The target was an SMP-30/gluconolactonase/LRE domain-containing protein from Burkholderiales, possibly just one domain of it, and the binder was a 72-residue minibinder. Every structure and every change in binding described here was a computational prediction, unchecked by experiment.

Target sequence: MADGVTVSNGLGWSPDGRTMYWTDTTSHTIHALDMDAHDGSVSRRRVFASFPLKQAGQPLEGYGGRPDGAAVDVEGCYWVAMFEGQRVLRLSPAGEVLREIRLPVRCPTMPCFGGADLKTLYITTAREKRPAEELAAQPLAGCVLALEVDVPGLPAQFALG

Starting design: QRLERFRVFKIDPKDGKMTPQSDGNDIKLLDSEYDEDKKRFRAKVEDKKGNEEILVVDVDDDGRKRVRVEPA

Co-folded model of the target and the binder:
């Protein structure tokens, strides 16, 4: 798709369909693009949010993770799983962190809204290739987590990794 | 730091069954299945008001788990 992209995740759209989001997980950067609602073309690619890269030798306790799967709520906020960061973030349309949900699992992969009122947030998590001591300390790795949230999501969306 | 209370569904890697944790989970797992060819889990869940939906969990082409909700 775009030059310099190594891993593409977090595909989502604003409620009015005029902004497209996607994430280059390796670069720790979430991009926003203008989307033409008529023909679906995109333009004006810009950095929506960016997060510190993991330094060589950095312990995981201080590492905030890298953005992975995502979903958008009715207020246009972008919810993103921070892989290896043990958190899901809610980002404003301006890219500011509005909420941080700490998790019992290091590696969330994607949030998704469900429930009849779309206020249930499901979060998938990974256990594949994780160190044995992490899996022993975090026995819920690989499970799907769910919690109630105050803002409903948009109707079911899929995110392309 | 504030901790959230999570509902938890364990996925059995052999047959794709999702099992709620025994404590405090008010979302019921009614049925689940795993399609090994598609690398896809499907789980029918029910909230405390009886509303049903299907969780679909795929491993994408990059090996990452993705989740969506479909009507029951």
């Amino acid at each position: 798709m775009a030059d310099g992209v190594t891993v593409s995740n977090g595909l989502g759209w604003s409620p009015d369909g005029r902004t497209m989001y996607w994430t280059d997980t390796t670069s720790h950067t979430i991009h926003a693009l203008d989307m033409d609602a008529h023909d679906g073309s995109v333009s004006r690619r810009r950095v929506f949010a960016s997060f510190p890269l993991k330094q060589a030798g950095q312990p995981l306790e201080g590492y905030g993770g890298r953005p992975d799967g995502a979903a958008v709520d009715v207020e246009g906020c972008y919810w993103v799983a921070m892989f290896e960061g043990q958190r899901v973030l809610r980002l404003s349309p301006a890219g500011e962190v509005l909420r941080e949900i700490r998790l019992p699992v290091r590696c969330p992969t994607m949030p998704c809204f469900g429930g009849a009122d779309l206020k249930t947030l499901y979060i998938t998590t990974a256990r594949e290739k994780r160190p044995a001591e992490e899996l022993a300390a975090q026995p819920l790795a690989g499970c799907v987590l769910a919690l109630e949230v105050d803002v409903p999501g948009l109707p079911a969306q899929f995110a392309l990794g | 730091q504030r901790l959230e209370r999570f509902r938890v569904f364990k996925i059995d890697p052999k047959d794709g069954k999702m099992t709620p944790q025994s404590d405090g989970n008010d979302i019921k797992l009614l049925d689940s299945e795993y399609d090994e060819d598609k690398k896809r889990f499907r789980a029918k869940v029910e909230d405390k008001k009886g509303n049903e939906e299907i969780l679909v969990v795929d491993v994408d082409d990059d090996g990452r788990k993705r989740v969506r909700v479909e009507p029951a």

The starting design sat against a largely β-stranded part of the target. The binder's first strand paired with the target's backbone at Val144 and Ala146, while its fifth and sixth strands covered the target's Met110, Cys112, Tyr122 and Thr124. Near the binder's amino terminus, Phe6 nestled among the target's Ile101, Leu103, Pro104, Leu145 and Leu147. Each candidate was made from the best design so far, the parent sequence, and compared with it.

## Candidate 1: position 53

We begin with histidine in place of the binder's Glu53, on the fifth strand. The glutamate had rested against the target's Gly114 and hydrogen-bonded to Tyr122 and the backbone of Gly115.

This candidate scored far below the parent sequence. Histidine leaned on the target's Gly115 and Ala116 and bonded to the latter's backbone, but both original hydrogen bonds were gone. The ring probably could not match the carboxylate's reach and geometry, and new contacts elsewhere did not compensate.

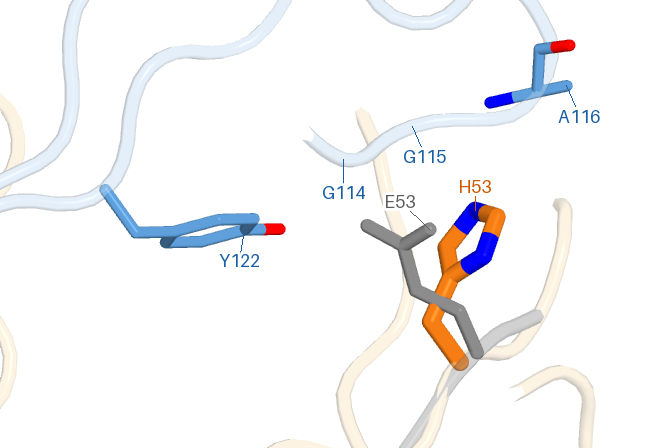
Histidine in place of binder Glu53, with the old side chain gray, the new one orange, and target Gly114, Gly115, Ala116 and Tyr122 blue. Here and below, any dashes link polar atoms that lie close in one sampled model; a bond that most other predictions lack is treated as absent in the text.

## Candidate 2: positions 4 and 69

Two mutations came together: tryptophan in place of Glu4 and tyrosine in place of Val69. The binder's glutamate, in a loop, had formed a salt bridge with the target's Arg99 and touched Leu147. Its valine, on the sixth strand, had lain against the target's Tyr122.

The pair scored far below the parent sequence, and no reliable binding arrangement emerged. Losing the charge pair or crowding the interface with large rings could have been responsible, but neither mutation was tested alone.

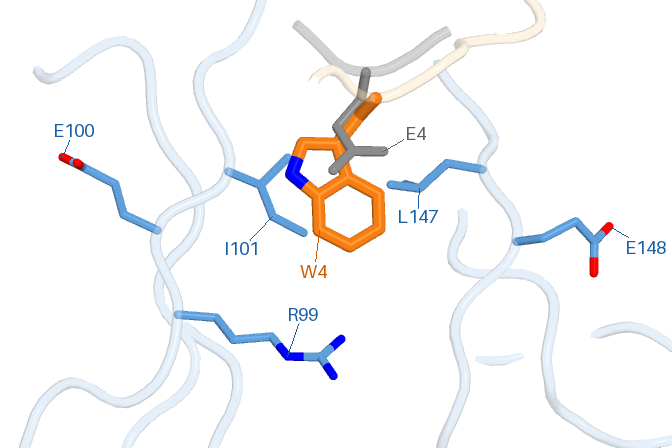
Tryptophan in place of binder Glu4, near target Arg99 and Leu147.

## Candidate 3: position 64

Next came tyrosine in place of the binder's Arg64, on the sixth strand. This arginine had paired with the target's Asp68 while sitting near another positive charge, the target's Arg66.

The candidate scored about level with the parent sequence and was not kept. The binder shifted, and tyrosine hydrogen-bonded to the target's Arg66 and contacted Asp68 and Phe83. Giving up an attraction and a repulsion together may have been an even trade.

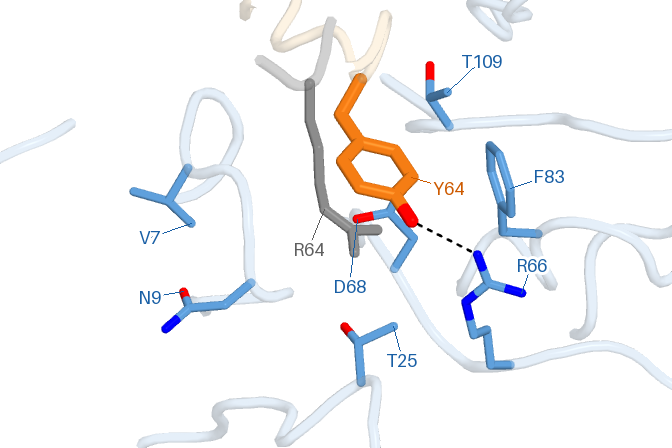
Tyrosine in place of binder Arg64, beside target Arg66, Asp68 and Phe83.

## Candidate 4: position 22

Here the binder carried leucine in place of Ser22, a loop residue with no consistent contact with the target.

It scored much the same as the parent sequence, which stayed. Leucine found no partner either, so its extra hydrophobic surface presumably had nothing to offer the interface.

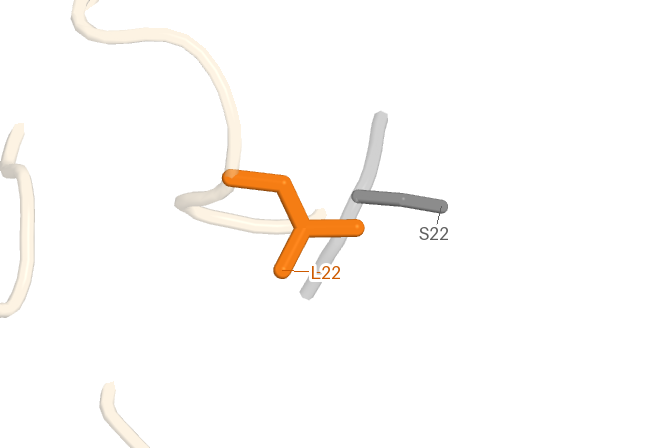
Leucine in place of binder Ser22, with no target residue close enough to draw.

## Candidate 5: position 67

This candidate put proline in place of Val67, on the binder's sixth strand. The valine had sat against the target's Met110, Cys112 and Thr124.

It scored above the parent sequence and took over that role. Proline kept the same neighbors, and the binder's Lys65 gained a backbone hydrogen bond to the target's Thr124. Proline often disrupts strands, but here its compact, nonpolar ring apparently fitted and may have steadied the nearby backbone.

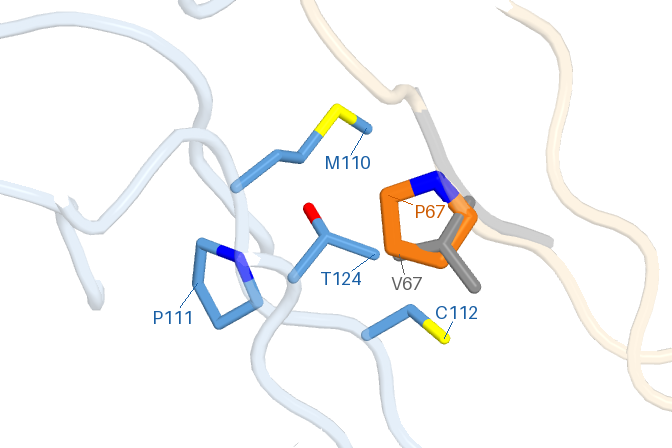
Proline in place of binder Val67, facing target Met110, Cys112 and Thr124.

## Candidate 6: position 67

The same site then received serine in place of Pro67, whose ring had contacted the target's Met110, Cys112 and Thr124.

The result scored far below the parent sequence, with no dependable placement on the target. Valine and proline had both supplied nonpolar bulk here, and a small, polar serine probably left the patch poorly covered.

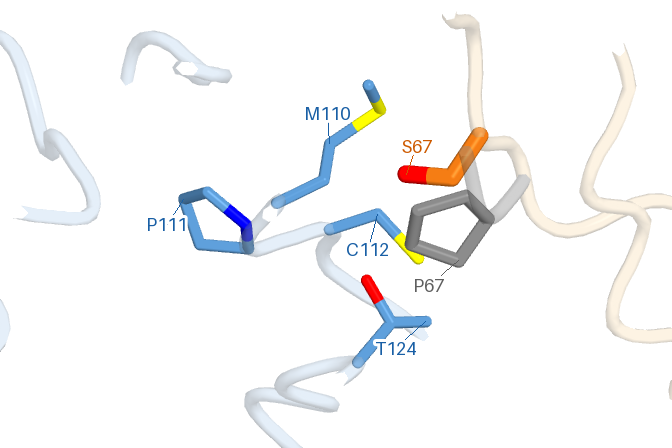
Serine in place of binder Pro67, with target Met110, Cys112 and Thr124.

## Candidate 7: positions 11 and 18

Now we have valine in place of Ile11 and phenylalanine in place of Met18, on the binder's first and second strands. The isoleucine had only grazed the target's Gly142 and Val144, and the methionine had made no lasting contact.

Together they scored above the parent sequence, and both were carried forward. Valine grazed the same residues, phenylalanine just reached the target's Val144, and the binder's Glu4 regained contact with the target's Leu147. These modest differences did not clearly explain the gain, and neither mutation could be credited alone.

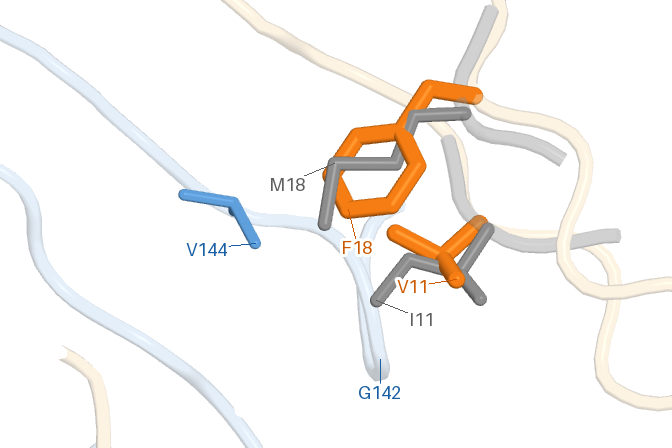
Valine in place of binder Ile11 and phenylalanine in place of Met18, near target Gly142 and Val144.

## Candidate 8: position 2

Near the binder's amino terminus came phenylalanine in place of Arg2, a loop residue that had not regularly touched the target.

This one scored below the parent sequence. Phenylalanine also stayed clear of the target, but the binder's Glu4 lost both its salt bridge to the target's Arg99 and its contact with Leu147. The cost therefore seemed indirect, perhaps from a repositioned terminal segment.

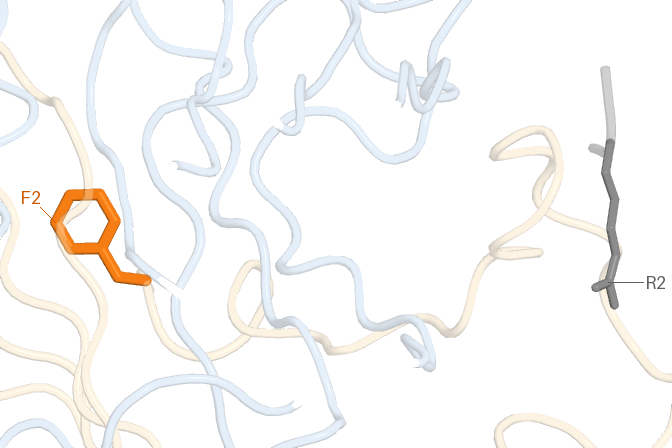
Phenylalanine in place of binder Arg2, with the old binder overlaid on the new pose and no target residue near enough to draw.

## Candidate 9: position 25

Another binder loop received aspartate in place of Asn25, which had no persistent partner on the target.

The candidate scored below the parent sequence. The new aspartate had no partner either. Although the binder's Val8 picked up the target's Leu145, its Asp26 now lay close to the target's Glu148. Extra negative charge in a loop approaching an acidic residue may have been unfavorable.

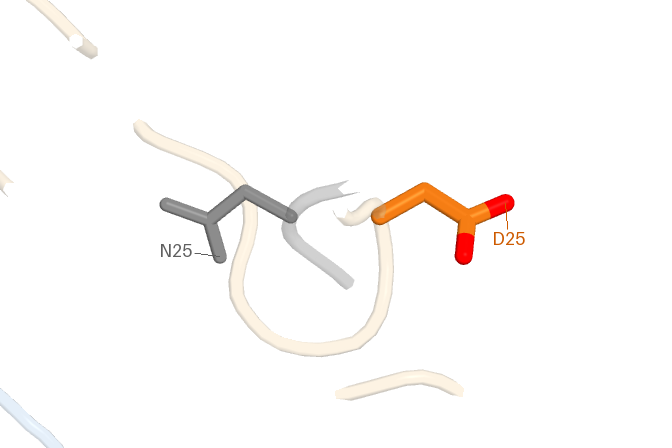
Aspartate in place of binder Asn25, with no target residue within drawing distance.

## Candidate 10: position 66

Back on the sixth strand, we have alanine in place of the binder's Arg66. In the parent sequence, this arginine formed a salt bridge with the target's Asp68, bonded to the backbone of Thr109 and lay against Met110.

With alanine, the design scored below the parent sequence. Only the Met110 contact survived, and the binder's Arg64 lost touch with the target's Phe83. A methyl group could not replace the polar interactions, whose loss probably outweighed a new salt bridge between binder Asp62 and target Lys129.

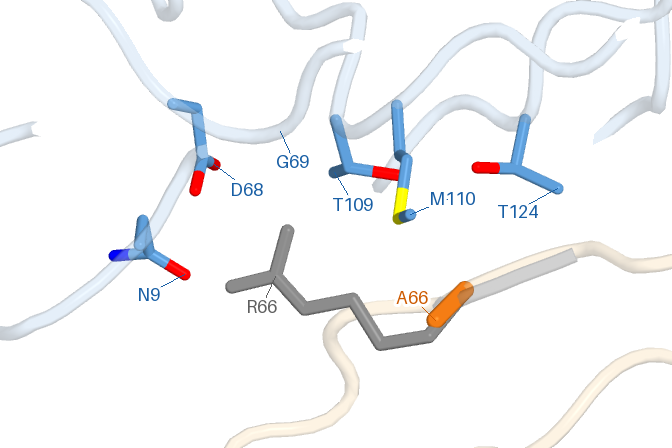
Alanine in place of binder Arg66, near target Asp68, Thr109 and Met110.

## Candidate 11: position 10

A charge reversal followed, with glutamate in place of Lys10 on the binder's first strand. The lysine had rested against the target's Cys143.

The reversal scored below the parent sequence. The binder moved, leaving glutamate just brushing the target's Ala146 and the binder's Arg7 paired with the backbone of target Val144. Binder Glu4 lost target Arg99 and Leu147, and binder Phe6 lost target Ile101. The strand seemed to have slipped into a less favorable alignment.

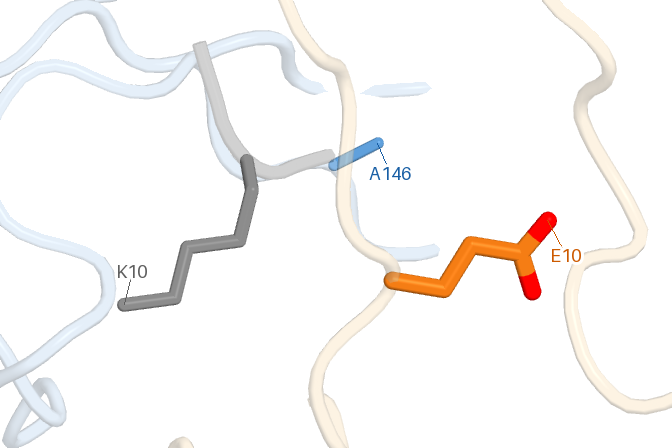
Glutamate in place of binder Lys10, near target Ala146, with the old binder overlaid on the new pose.

## Candidate 12: position 45

On the binder's fourth strand came leucine in place of Val45, which had made only glancing contact with the target's Tyr122.

Leucine scored above the parent sequence and was carried forward. It settled against that tyrosine, suggesting that one extra carbon had closed a gap beside the ring. The binder's Val11 also gained firmer contact with the target's Val144, and its Asp62 formed a salt bridge with the target's Lys129.

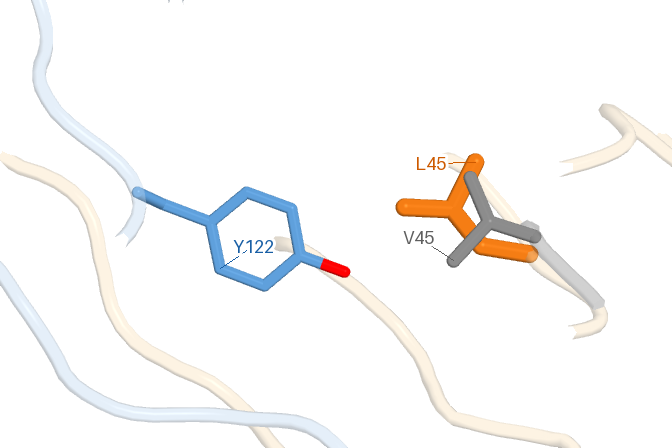
Leucine in place of binder Val45, beside target Tyr122.

## Candidate 13: position 27

This candidate had leucine in place of Ile27, a binder loop residue that had lightly touched the target's Thr120, Tyr122 and Ala146.

It scored on a par with the parent sequence and was set aside. Leucine met the target's Tyr122 more fully, and the binder's Arg7 formed a salt bridge with the target's Glu148. Why these added contacts brought no benefit was unclear.

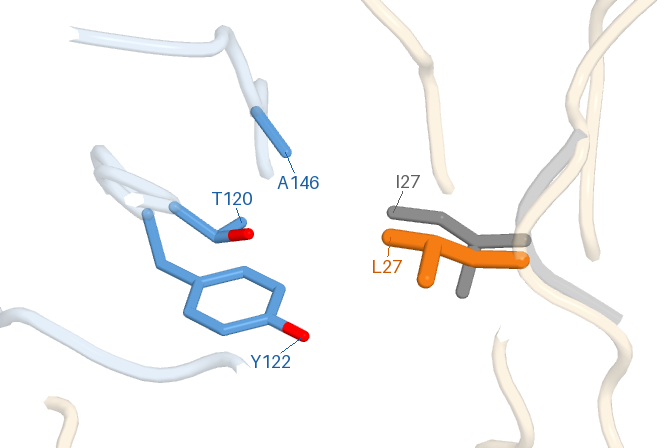
Leucine in place of binder Ile27, near target Thr120, Tyr122 and Ala146.

## Candidate 14: positions 9 and 53

Here we have methionine in place of Phe9 and asparagine in place of Glu53. The binder's Phe9 had paired through its backbone with the target's Val144. Its Glu53 had touched the target's Gly114 and bonded to Gly115 and Tyr122.

The combination scored far below the parent sequence. Methionine preserved the pairing and contacted the target's Tyr122 and Val144, whereas the shorter, neutral asparagine only skimmed Gly115, Ala116 and Tyr122. Given the earlier histidine result, losing the glutamate's hydrogen bonds was the likelier cause, though methionine may have contributed.

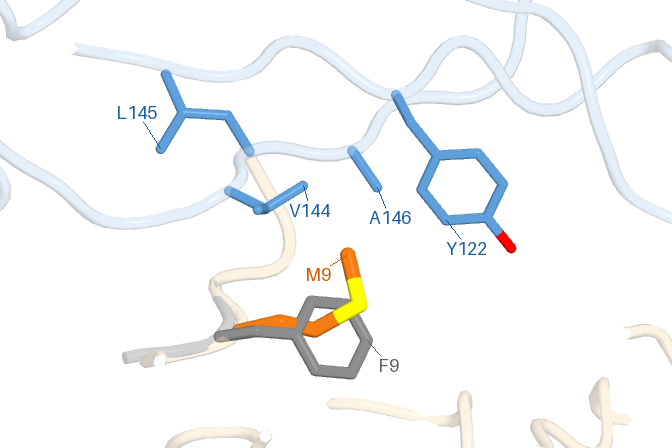
Methionine in place of binder Phe9, near target Tyr122 and Val144.

## Candidate 15: position 65

The sixth strand next took asparagine in place of Lys65. The binder's lysine had used its backbone to bond to the target's Thr109 and Thr124, rested against Thr124, and bonded to the backbones of Thr125 and Gly142.

This scored roughly even with the parent sequence, which was retained. Asparagine kept all of these except the Gly142 bond, while the binder's Arg64 lost contact with the target's Thr109. Much of this position's contribution probably came from its backbone.

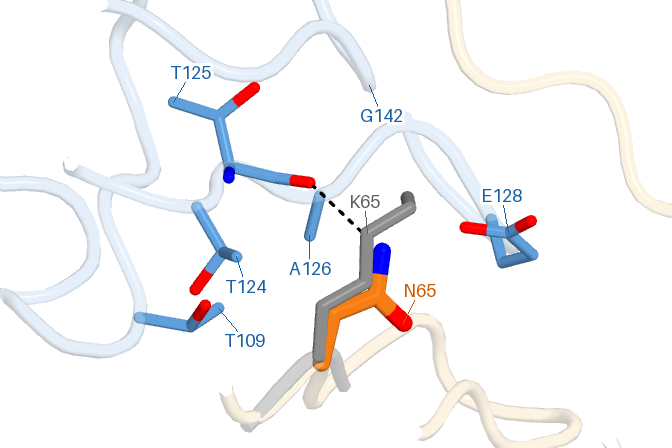
Asparagine in place of binder Lys65, among target Thr109, Thr124, Thr125 and Gly142.

## Candidate 16: positions 27 and 65

Two binder sites were revisited, with glutamine in place of Ile27 and glutamate in place of Lys65. The isoleucine had grazed the target's Thr120, Tyr122 and Ala146, and the lysine had bonded to Thr109, Thr124, Thr125 and Gly142.

Together, the mutations scored below the parent sequence. Glutamine hydrogen-bonded to the target's Tyr122. Glutamate kept its backbone bonds but lost those to Thr125 and Gly142, and the salt bridge from binder Asp62 to target Lys129 disappeared. Unlike lysine or asparagine, a charged glutamate side chain cannot donate a hydrogen bond to a backbone carbonyl. That may have mattered, but the two mutations were not separated.

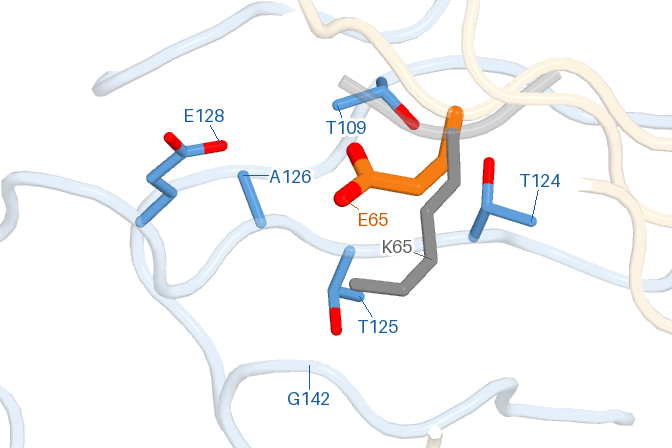
Glutamate in place of binder Lys65, near target Thr124, Thr125, Ala126 and Gly142.

## Candidate 17: position 68

Then came lysine in place of the binder's Arg68, a sixth-strand residue only just in contact with the target's Cys112.

The candidate scored neither above nor below the parent sequence to any clear degree, and was not kept. Lysine made the same faint contact and carried the same charge, so the target probably met little difference.

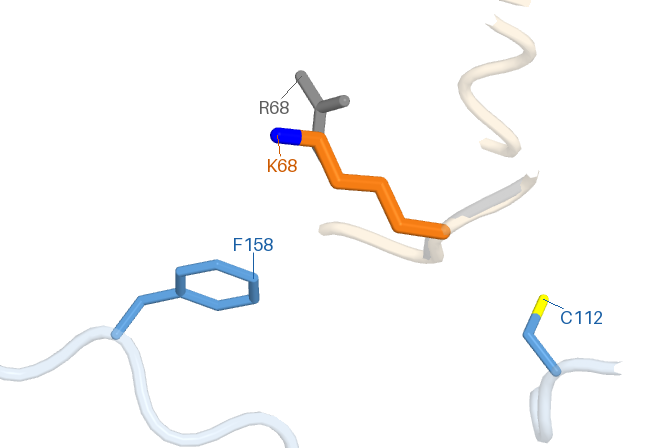
Lysine in place of binder Arg68, near target Cys112 and Phe158.

## Candidate 18: position 9

The binder's first strand received glutamate in place of Phe9, whose backbone had paired with the target's Val144.

This design scored below the parent sequence. The binder shifted, with glutamate contacting the target's Leu140 and Cys143 and pairing with the backbones of Val144 and Ala146. As with glutamate at position 10, binder Glu4 lost its partners and binder Phe6 left target Ile101. A nonpolar side chain here may have helped keep the strand aligned.

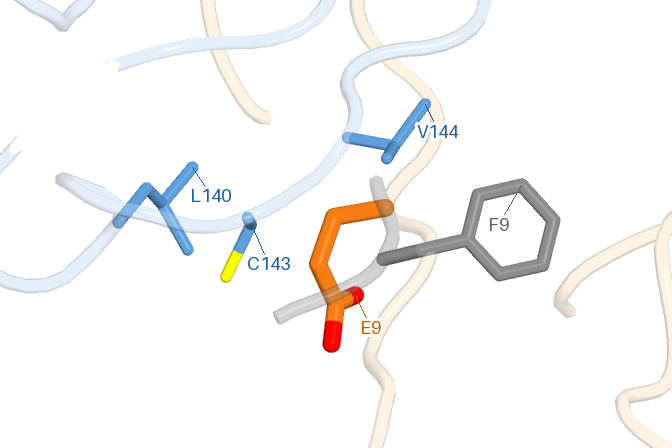
Glutamate in place of binder Phe9, near target Leu140, Cys143 and Val144, with the old binder overlaid on the new pose.

## Candidate 19: position 67

This candidate restored the binder's original residue, with valine in place of Pro67. The proline had been lying against the target's Met110, Cys112 and Thr124.

It scored about the same as the parent sequence, so proline stayed. Valine touched the same residues, while binder Phe9 gained contact with target Val144 and binder Val69 lost target Gly114. Proline's earlier advantage was no longer apparent, suggesting that compact nonpolar bulk mattered more than rigidity.

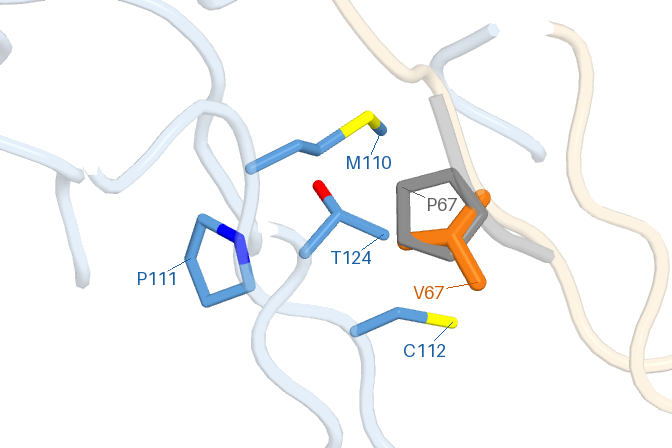
Valine in place of binder Pro67, facing target Met110, Cys112 and Thr124.

## What the predictions favored

The best design overall was candidate 12, with valine in place of Ile11, phenylalanine in place of Met18, leucine in place of Val45 and proline in place of Val67. It scored far above the starting design, and its interface was predicted with confidence.

Final design: QRLERFRVFKVDPKDGKFTPQSDGNDIKLLDSEYDEDKKRFRAKLEDKKGNEEILVVDVDDDGRKRPRVEPA

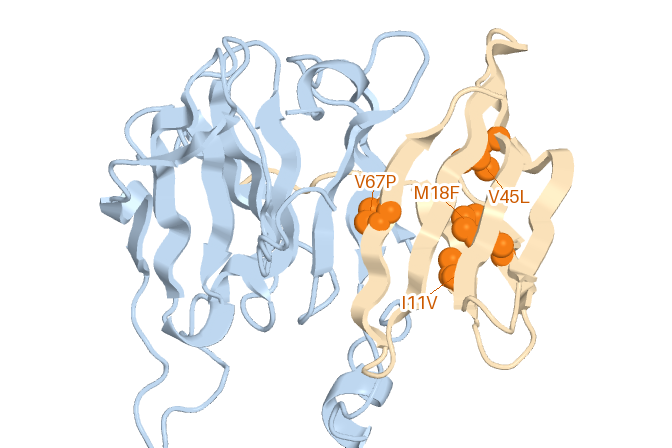
The whole final complex, with the target pale blue, the binder pale orange and the side chains that differ from the start as orange spheres.

The predictions favored a binder whose first strand stayed paired with the target's Val144 and Ala146, with Phe6 in the hydrophobic patch around the target's Leu145 and Glu4 reaching the target's Arg99. Around the target's Tyr122, they favored leucine at binder position 45 and the hydrogen-bonding glutamate at 53.

On the binder's sixth strand, they favored a hydrogen-bond donor such as lysine or asparagine at 65, arginine at 66 to meet the target's Asp68, and a compact nonpolar residue at 67 over the target's Met110, Cys112 and Thr124. Binder positions 22, 64 and 68 tolerated the replacements tried.

The changes to avoid, by these predictions, were replacing the binder's Glu53, trimming its Arg66, putting serine at 67, and introducing large aromatics at 4 and 69 together. Negative charge at binder positions 9, 10 or 25 was also disfavored, as was phenylalanine at 2, even though positions 2 and 25 lay outside the interface.